Editing an antibody Fv against Csx16

The target is the CRISPR-associated protein Csx16 from Piscirickettsiaceae: MSTLLVTRHVGTIDWLERQGFRVEKVLQHLDIDSVLTGDKVVGNLPIQLAAEVCEKGGRYFHLEVAVPFEYRGKELSAELLDEFNAQISEFKITRVVDGA

The starting Fv, numbered sequentially along each chain, is: VH: EVQLQESGPSLVKPSQTLSLTCSVTGDKISDSRYSWIRKFPGNKLEYMGYILALDYKRYHPSLKSRISITRDTSKNQYYLQLNSVTTEDTATYYCASSALYVWGAGTTVTVSS VL: DIVLTQSPATLSVTPGDSVSLSCRASQSIRDALHWYQQKSHESPRLLIKYASTLESGIPSRFSGSGSGTDFTLSINSVETEDFGMYFCQQDFFGLATFGGGTKLEIK

The predicted pose of the binder on its target:
Amino acid sequence: MSTLLVTRHVGTIDWLERQGFRVEKVLQHLDIDSVLTGDKVVGNLPIQLAAEVCEKGGRYFHLEVAVPFEYRGKELSAELLDEFNAQISEFKITRVVDGA
Amino acid sequence: EVQLQESGPSLVKPSQTLSLTCSVTGDKISDSRYSWIRKFPGNKLEYMGYILALDYKRYHPSLKSRISITRDTSKNQYYLQLNSVTTEDTATYYCASSALYVWGAGTTVTVSS
Amino acid sequence: DIVLTQSPATLSVTPGDSVSLSCRASQSIRDALHWYQQKSHESPRLLIKYASTLESGIPSRFSGSGSGTDFTLSINSVETEDFGMYFCQQDFFGLATFGGGTKLEIK
């Protein structure tokens, strides 16, 4: 069981470590076939990929932050993420089967 | 299978810099957390710090002014540098993989004039 | 820093005895407590992760319990290969820290 972070940003690593998440691996792109039951996946995944994490018995945690307009596109430090009230929420995401 | 092996000098003089290498096989060090731990005479263990992706690093506060952990992803190696050593830095040094599941065999470093 | 206090410092036992080793944390670490064995001239070996989960390949005579601040490693019917040092380790917050260890030795 591991905590996998999907990000390209060092500020996100720093912020998560401060929240008590032990980040074991950082990936730019999640390989869904490598997700094991009980793994924690943190990031901003597309909904369909997040649903696949949950389907494999993984736990998906979504990083939420309201980035002010003047900071869009800039690298955010852990301090700035705190200032902008970044939050982590666990989601269970399930693809609804088409019952047609 | 992940395997780790420490290498470096076994004797360092006081005030010099201790430099150690950890060679990793079976995993790419660029993605995962890799740590340095030491065991003092008397069986006390100290977690010295780690390196992670994007060169994110975190060090034990008592060592922060003297320690550097770096890596070379092309060689799949990461390194410990400890400056201005004293006899109190005499210890067995271990490298360890993510979550400390796999440890190297350890290398004993004596700091003595 | 989160301080882990292990007791006793030394346990002297005869093979076949059952023993318990204690690890106490200076603040709640929930279940983020791990147990390692280290024999002479070897590197540490993970036995128990997250207080109670037995690592693959570790004999079932080893078990762990506890949460919060009080944790126990139990060895049911000690075998001769079990003698050595035992360390607890936390990774709940900040950098990992280790307990001072318990030496398990033959009586």
């Amino acid at each position: 069981m591991s905590t996998l972070l999907v990000t390209r940003h060092v500020g996100t690593i720093d912020w998560l470590e401060r929240q008590g998440f032990r980040v074991e691996k950082v990936l730019q792109h999640l390989d869904i076939d490598s997700v094991l039951t009980g793994d924690k996946v943190v990031g901003n995944l597309p909904i369909q990929l997040a649903a696949e994490v949950c389907e494999k018995g993984g736990r998906y945690f979504h990083l939420e932050v309201a980035v002010p307009f003047e900071y869009r596109g800039k690298e955010l430090s852990a301090e700035l993420l705190d200032e902008f009230n970044a939050q982590i929420s666990e989601f269970k995401i399930t693809r609804v089967v088409d019952g047609a | 299978e992940v395997q780790l092996q420490e290498s470096g000098p076994s004797l360092v003089k006081p005030s010099q810099t201790l430099s150690l290498t950890c060679s990793v096989t079976g995993d790419k060090i660029s993605d995962s957390r890799y740590s340095w731990i030491r065991k003092f005479p008397g069986n006390k263990l100290e977690y010295m710090g780690y390196i992670l992706a994007l060169d994110y690093k975190r060090y034990h506060p008592s060592l922060k002014s003297r320690i550097s952990i770096t890596r070379d992803t092309s060689k799949n190696q990461y390194y410990l540098q400890l400056n201005s050593v004293t006899t109190e830095d005499t210890a067995t040094y271990y490298c360890a993989s993510s979550a400390l599941y796999v440890w190297g065999a350890g290398t004993t470093v004596t700091v003595s004039s | 820093d989160i301080v882990l206090t292990q007791s006793p410092a030394t346990l002297s036992v005869t093979p076949g005895d059952s023993v318990s080793l204690s690890c106490r944390a200076s603040q709640s670490i929930r279940d983020a407590l791990h147990w390692y064995q280290q024999k002479s001239h070897e590197s540490p070996r993970l036995l128990i992760k997250y207080a109670s989960t037995l690592e693959s390949g570790i004999p079932s005579r080893f078990s762990g319990s506890g949460s919060g601040t009080d944790f126990t490693l139990s060895i049911n019917s000690v075998e001769t290969e079990d003698f050595g040092m035992y360390f607890c380790q936390q990774d709940f917050f900040g950098l990992a820290t280790f307990g001072g260890g318990t030496k398990l030795e033959i009586k």

All the structures and binding effects here are computed predictions, not measurements.

1. Binding with heavy-chain D27L and S32A plus light-chain F93L is predicted to worsen. The heavy-chain positions only graze the target to begin with, but light-chain Phe93 has a backbone hydrogen bond to target Arg22, which Leu93 lacks. Light-chain Asp91 also loses its hydrogen bond to that arginine, and heavy-chain Arg33 its salt bridge to target Glu24. These losses plausibly matter, though we cannot assign them to one edit.

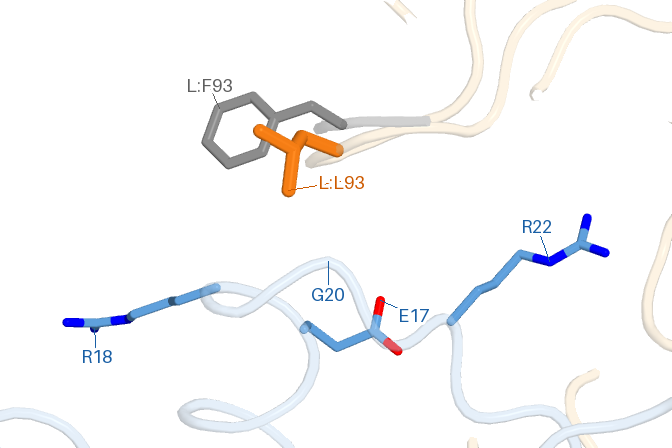
Light-chain F93L, with the old side chain gray, the new one orange, and target Glu17, Arg18, Gly20 and Arg22 blue. Each close-up shows one of several predicted models, with close polar atoms joined by dashes; some don't hold up in repeat predictions, and the text doesn't count them.

2. With light-chain F93K, predicted binding holds steady. The backbone hydrogen bond to target Arg22 goes again, and the lysine merely brushes target Gly20. That suggests neither this bond nor the aromatic ring is essential. The starting design remains the running best.

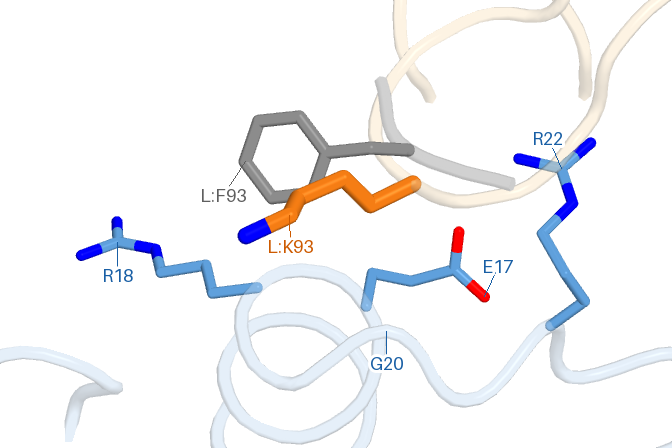
Light-chain F93K beside target Glu17, Arg18, Gly20 and Arg22.

3. The thing to know about heavy-chain Y56H is that it leaves the modelled interaction about the same. Tyr56 lies against Val10, Ile13, Asp14 and Glu17 on the target's helix and hydrogen-bonds to Asp14. The smaller histidine keeps that bond and the packing on Val10 and Ile13. Elsewhere, heavy-chain Tyr50 loses its hydrogen bond to target Glu17 while heavy-chain Asp27 gains a salt bridge to target Lys25, perhaps an even trade. We keep tyrosine.

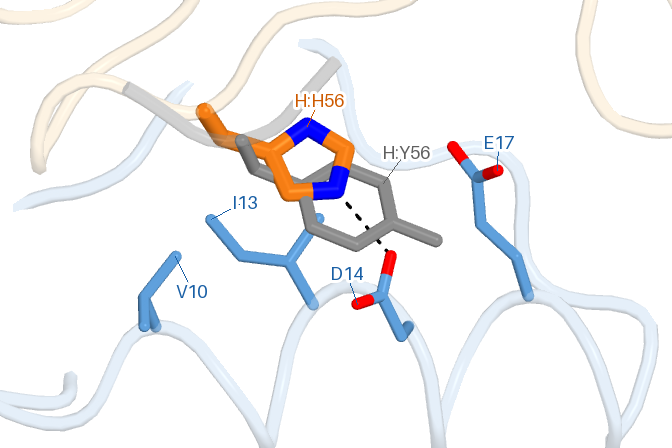
Heavy-chain Y56H with target Val10, Ile13, Asp14 and Glu17.

4. If heavy-chain R33Y, Y50N and S98R are made, binding is likely to be far poorer. In the running best, Arg33 forms salt bridges with target Glu17 and Glu24, while Tyr50 hydrogen-bonds to the former and Ser98 to the latter. This candidate cannot be placed reliably on the target, so we have no new contacts to read. Disturbing the partners of both glutamates at once is a plausible cause.

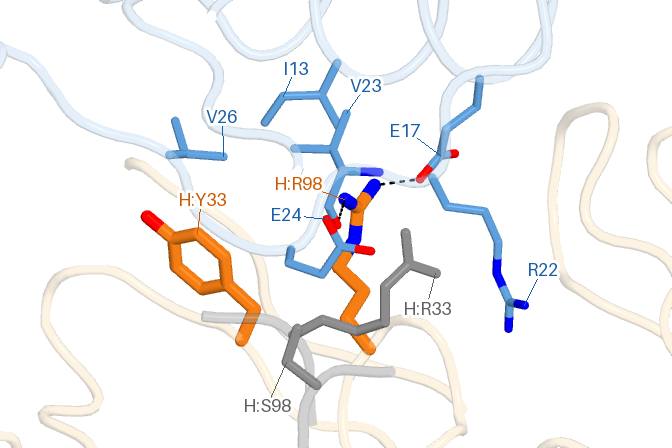
Heavy-chain R33Y and S98R amid target residues including Glu17, Arg22 and Glu24.

5. Binding with heavy-chain L52D and A53P plus light-chain F93R worsens sharply in the prediction. Heavy-chain Leu52 originally rests on target Val23 and Val26, and Ala53 on Val26. No dependable arrangement emerges after the edits. Putting a carboxylate against those valines could be costly, but this candidate does not separate that edit from the others.

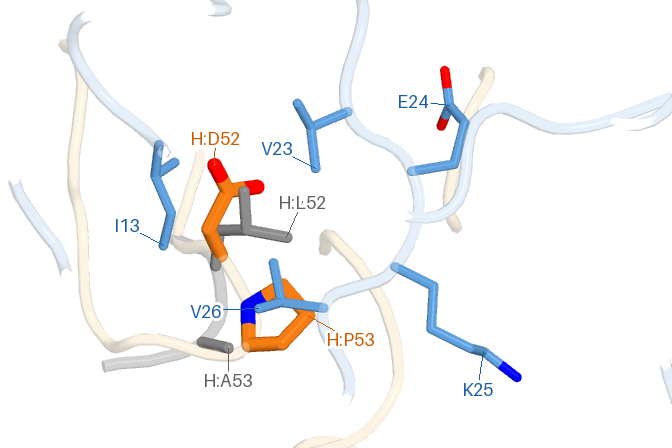
Heavy-chain L52D and A53P, laid onto the earlier design's pose, near target Ile13, Val23 and Val26.

6. With heavy-chain S32I, Y50W and R58K, computed binding weakens greatly. Beforehand, Ser32 skims target Glu24 and Lys25, Tyr50 hydrogen-bonds to target Glu17, and Arg58 sits near the like charge of target Arg22. The new complex is too uncertain to interpret. Added bulk or the missing tyrosine hydroxyl might be responsible.

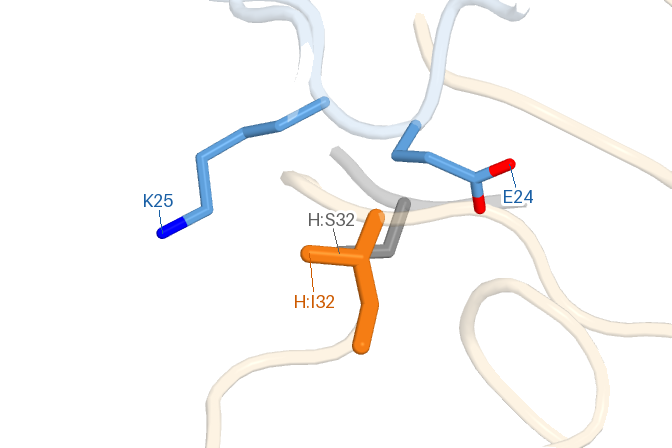
Heavy-chain S32I next to target Glu24 and Lys25.

7. What to know about heavy-chain D31Y, L52N and Y56F is that together they severely weaken the predicted interaction. Asp31 normally pairs backbone to backbone with target Val26 and leans on Lys25 and Leu27. The edits enlarge that residue, make Leu52's hydrophobic position polar, and remove the Tyr56 hydroxyl, the likely partner of target Asp14. Without a trustworthy structure, any of these could contribute.

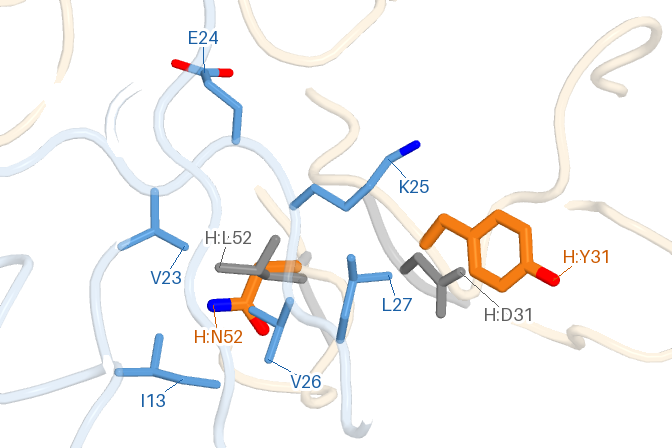
Heavy-chain D31Y and L52N, superimposed on the earlier design's pose, with target Ile13 and Val23 through Leu27.

8. If heavy-chain R33Y and Y56H are made with light-chain D91N, binding is expected to be much poorer. The running best uses light-chain Asp91 to contact target Arg22, but where this candidate sits is unclear. Y56H was tolerated alone, and both candidates carrying R33Y fare badly. Suspicion therefore falls on losing the arginine's salt bridges to target Glu17 and Glu24, although neither candidate isolates it.

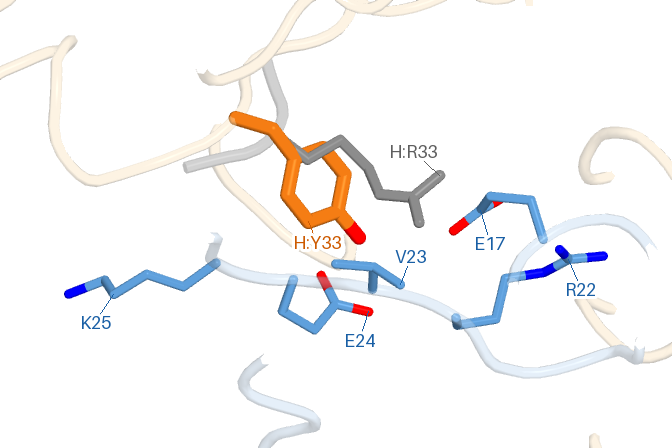
Heavy-chain R33Y, placed on the earlier design's pose, with target Glu17 and Arg22 through Lys25.

9. Binding with heavy-chain A53P is predicted to improve. Proline rests on target Val26 just as alanine did, while heavy-chain Asp31 loses its packing on target Lys25 and Leu52 its packing on Val26. The contacts do not explain the gain; perhaps proline's ring steadies the loop. It also seems that proline alone was not the trouble in candidate 5. We carry A53P forward in the new running best.

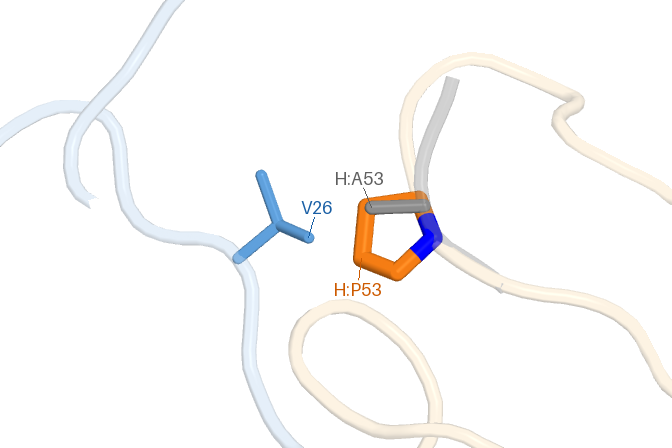
Heavy-chain A53P beside target Val26.

10. With light-chain F93K on this new background, modelled binding stays about level. Here Phe93 lies against target Arg18, whereas lysine makes only glancing contact with Arg18, Gly20 and Arg22. Once more the ring appears dispensable, and the running best is unchanged.

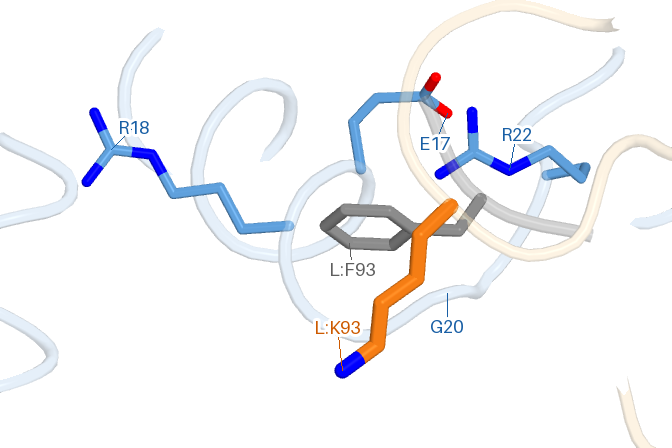
Light-chain F93K with target Glu17, Arg18, Gly20 and Arg22.

11. The thing to know about heavy-chain A99L with light-chain D91E and F93K is that the combination strengthens the predicted interaction. Where Ala99 hardly reached target Glu24, leucine packs against both Glu24 and Arg22. Light-chain Glu91, a methylene longer than aspartate, trades a backbone hydrogen bond and packing for a salt bridge with target Arg22, which Lys93 only grazes. Since F93K alone was neutral, the added packing, the salt bridge or both probably account for the gain. All three edits join the running best.

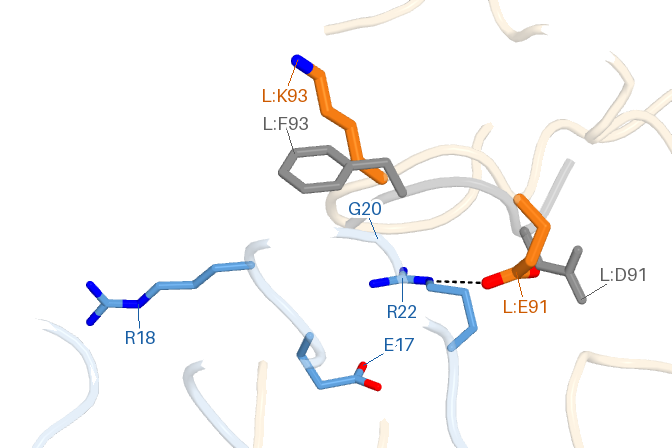
Light-chain F93K and D91E with target Glu17, Arg18, Gly20 and Arg22.

12. If heavy-chain D55E, S98P and L100R are made, binding is likely to be poorer. Position 55 stays out of steady contact. Proline has no hydroxyl to continue Ser98's hydrogen bond to target Glu24, and Arg100 brings a positive charge near target Lys25. Heavy-chain Leu99 also shifts its packing from target Arg22 to Lys25. The lost bond and the repulsion are both reasonable suspects, and we keep none of these edits.

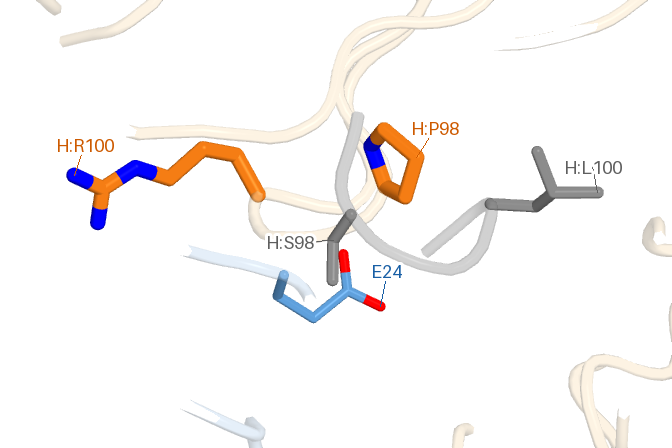
Heavy-chain S98P and L100R with target Glu24.

13. Binding with light-chain L95S worsens in the model. Neither leucine nor serine holds a contact with the target, yet light-chain Gly94 loses its backbone hydrogen bond to target Arg22, and heavy-chain Ser98 loses its bond to target Glu24. We can infer that the leucine may support the neighboring loops that do the binding.

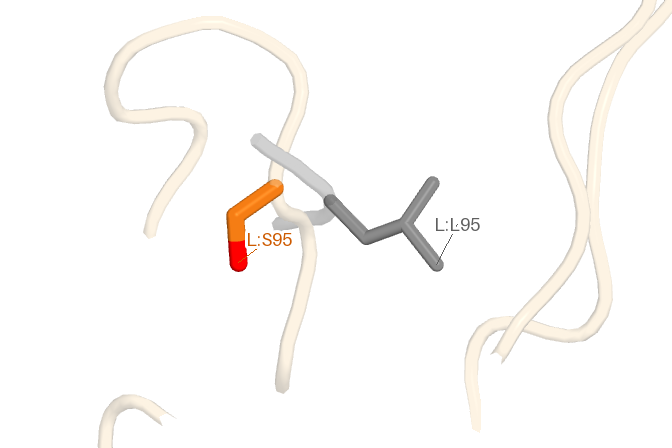
Light-chain L95S, with no target residue near enough to draw.

14. With heavy-chain L100R alone, predicted binding weakens. This time neither side chain steadily touches the target, so repulsion from target Lys25 cannot be the general explanation. Heavy-chain Ser98 loses its hydrogen bond to target Glu24 and Leu52 its packing on target Glu17, as also happened at those positions in candidate 12. Gains elsewhere, including a salt bridge from heavy-chain Arg58 to target Asp14, apparently fail to compensate. Leu100 may be another supporting residue.

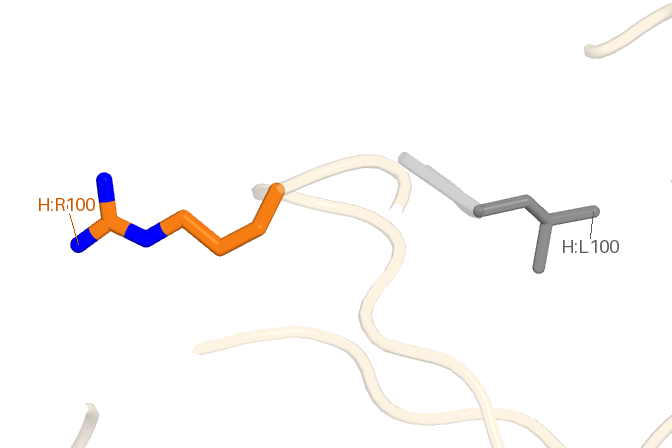
Heavy-chain L100R, with the old binder laid onto the new pose and no target residue close enough to show.

15. The point about light-chain A96S is that it leaves the computed interaction essentially alone. Alanine has no lasting target contact, and serine only just reaches target Arg22. The extra hydroxyl seems to fit without finding a useful partner, so the running best keeps alanine.

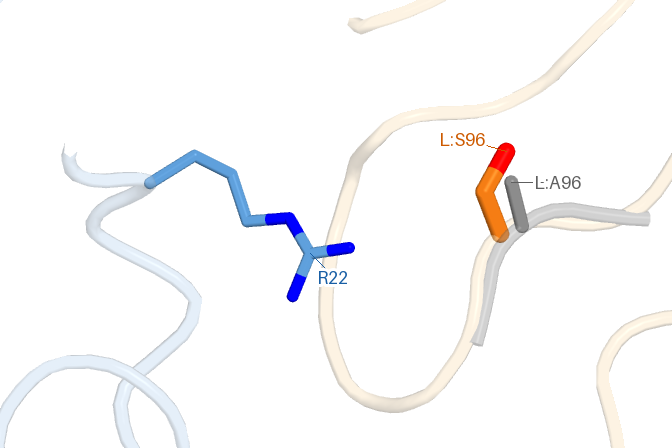
Light-chain A96S near target Arg22.

16. If heavy-chain L99D is made, binding is expected to be poorer. Leucine's packing against target Arg22 and Glu24 dwindles to a faint touch on Glu24. Those charged side chains also have hydrocarbon stems, which a leucine can cover and a short, acidic aspartate probably cannot. This supports a packing role for Leu99, which stays.

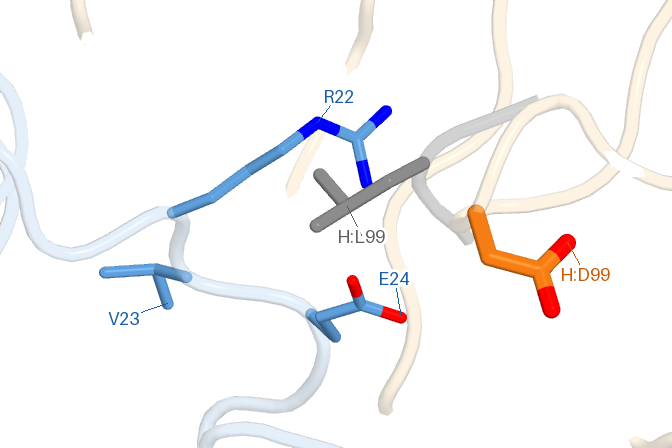
Heavy-chain L99D with target Arg22, Val23 and Glu24.

17. Binding with heavy-chain K57T is predicted to decline. Neither residue makes a steady target contact, and the contacts elsewhere offer no explanation. A branched threonine might alter the loop beside heavy-chain Tyr56, but that is conjecture.

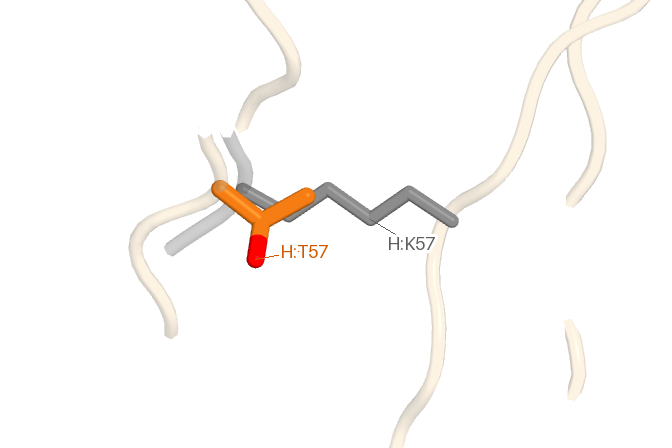
Heavy-chain K57T, with no target residue within drawing range.

18. With heavy-chain L54Q, modelled binding weakens dramatically. Leucine nestles against target Arg8, His9, Val10 and Ile13, whereas glutamine retains only Val10. Heavy-chain Leu52 and Tyr56 also lose their packing on target Glu17. Because glutamine is similar in size but polar, this patch where loop meets helix appears to need a hydrophobic partner.

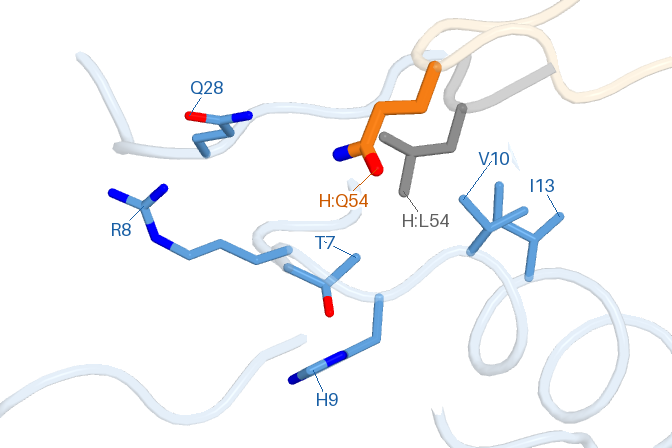
Heavy-chain L54Q among target residues including Arg8, His9, Val10 and Ile13.

The best design overall is candidate 11, carrying heavy-chain A53P and A99L with light-chain D91E and F93K. It is predicted to bind far better than the start, and its sequence is: VH: EVQLQESGPSLVKPSQTLSLTCSVTGDKISDSRYSWIRKFPGNKLEYMGYILPLDYKRYHPSLKSRISITRDTSKNQYYLQLNSVTTEDTATYYCASSLLYVWGAGTTVTVSS VL: DIVLTQSPATLSVTPGDSVSLSCRASQSIRDALHWYQQKSHESPRLLIKYASTLESGIPSRFSGSGSGTDFTLSINSVETEDFGMYFCQQEFKGLATFGGGTKLEIK

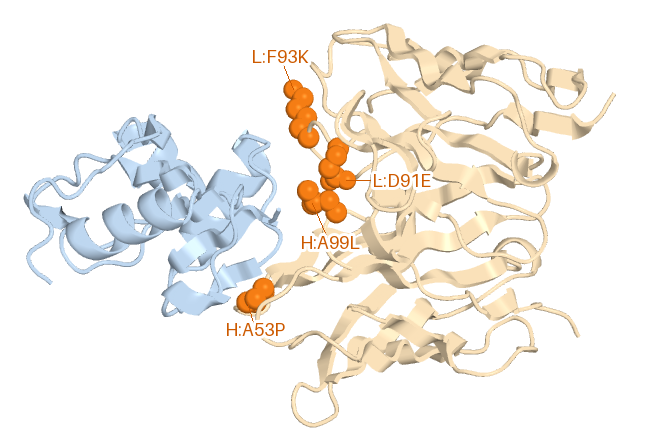
The whole final complex, with the target pale blue, the binder pale orange and side chains that differ from the start as orange spheres.

So what does Csx16 want? Along its helix and neighboring strand, the predictions favor hydrophobic heavy-chain residues: Leu54 against target Val10 and Ile13, Leu52 against Val23, and Pro53 against Val26. Heavy-chain position 56 suits a ring that can hydrogen-bond to target Asp14, either tyrosine or histidine, while heavy-chain Asp31 holds the strand through its backbone.

Around the target's charged residues, the favored design combines polar partners with packing. Heavy-chain Arg33 and Tyr50 engage target Glu17, heavy-chain Ser98 hydrogen-bonds to Glu24, and light-chain Glu91 pairs with Arg22, although these binder positions were only edited in combinations. Heavy-chain Leu99 supplies a nonpolar surface for target Arg22 and Glu24. There is some latitude in the light chain, where position 93 accepts phenylalanine or lysine and position 96 alanine or serine.

The predictions argue against polar replacements for heavy-chain Leu54 or Leu99, and against changing several central contacts together. They also favor keeping light-chain Leu95 and heavy-chain Leu100 and Lys57: a residue with no steady target contact can still matter to predicted binding.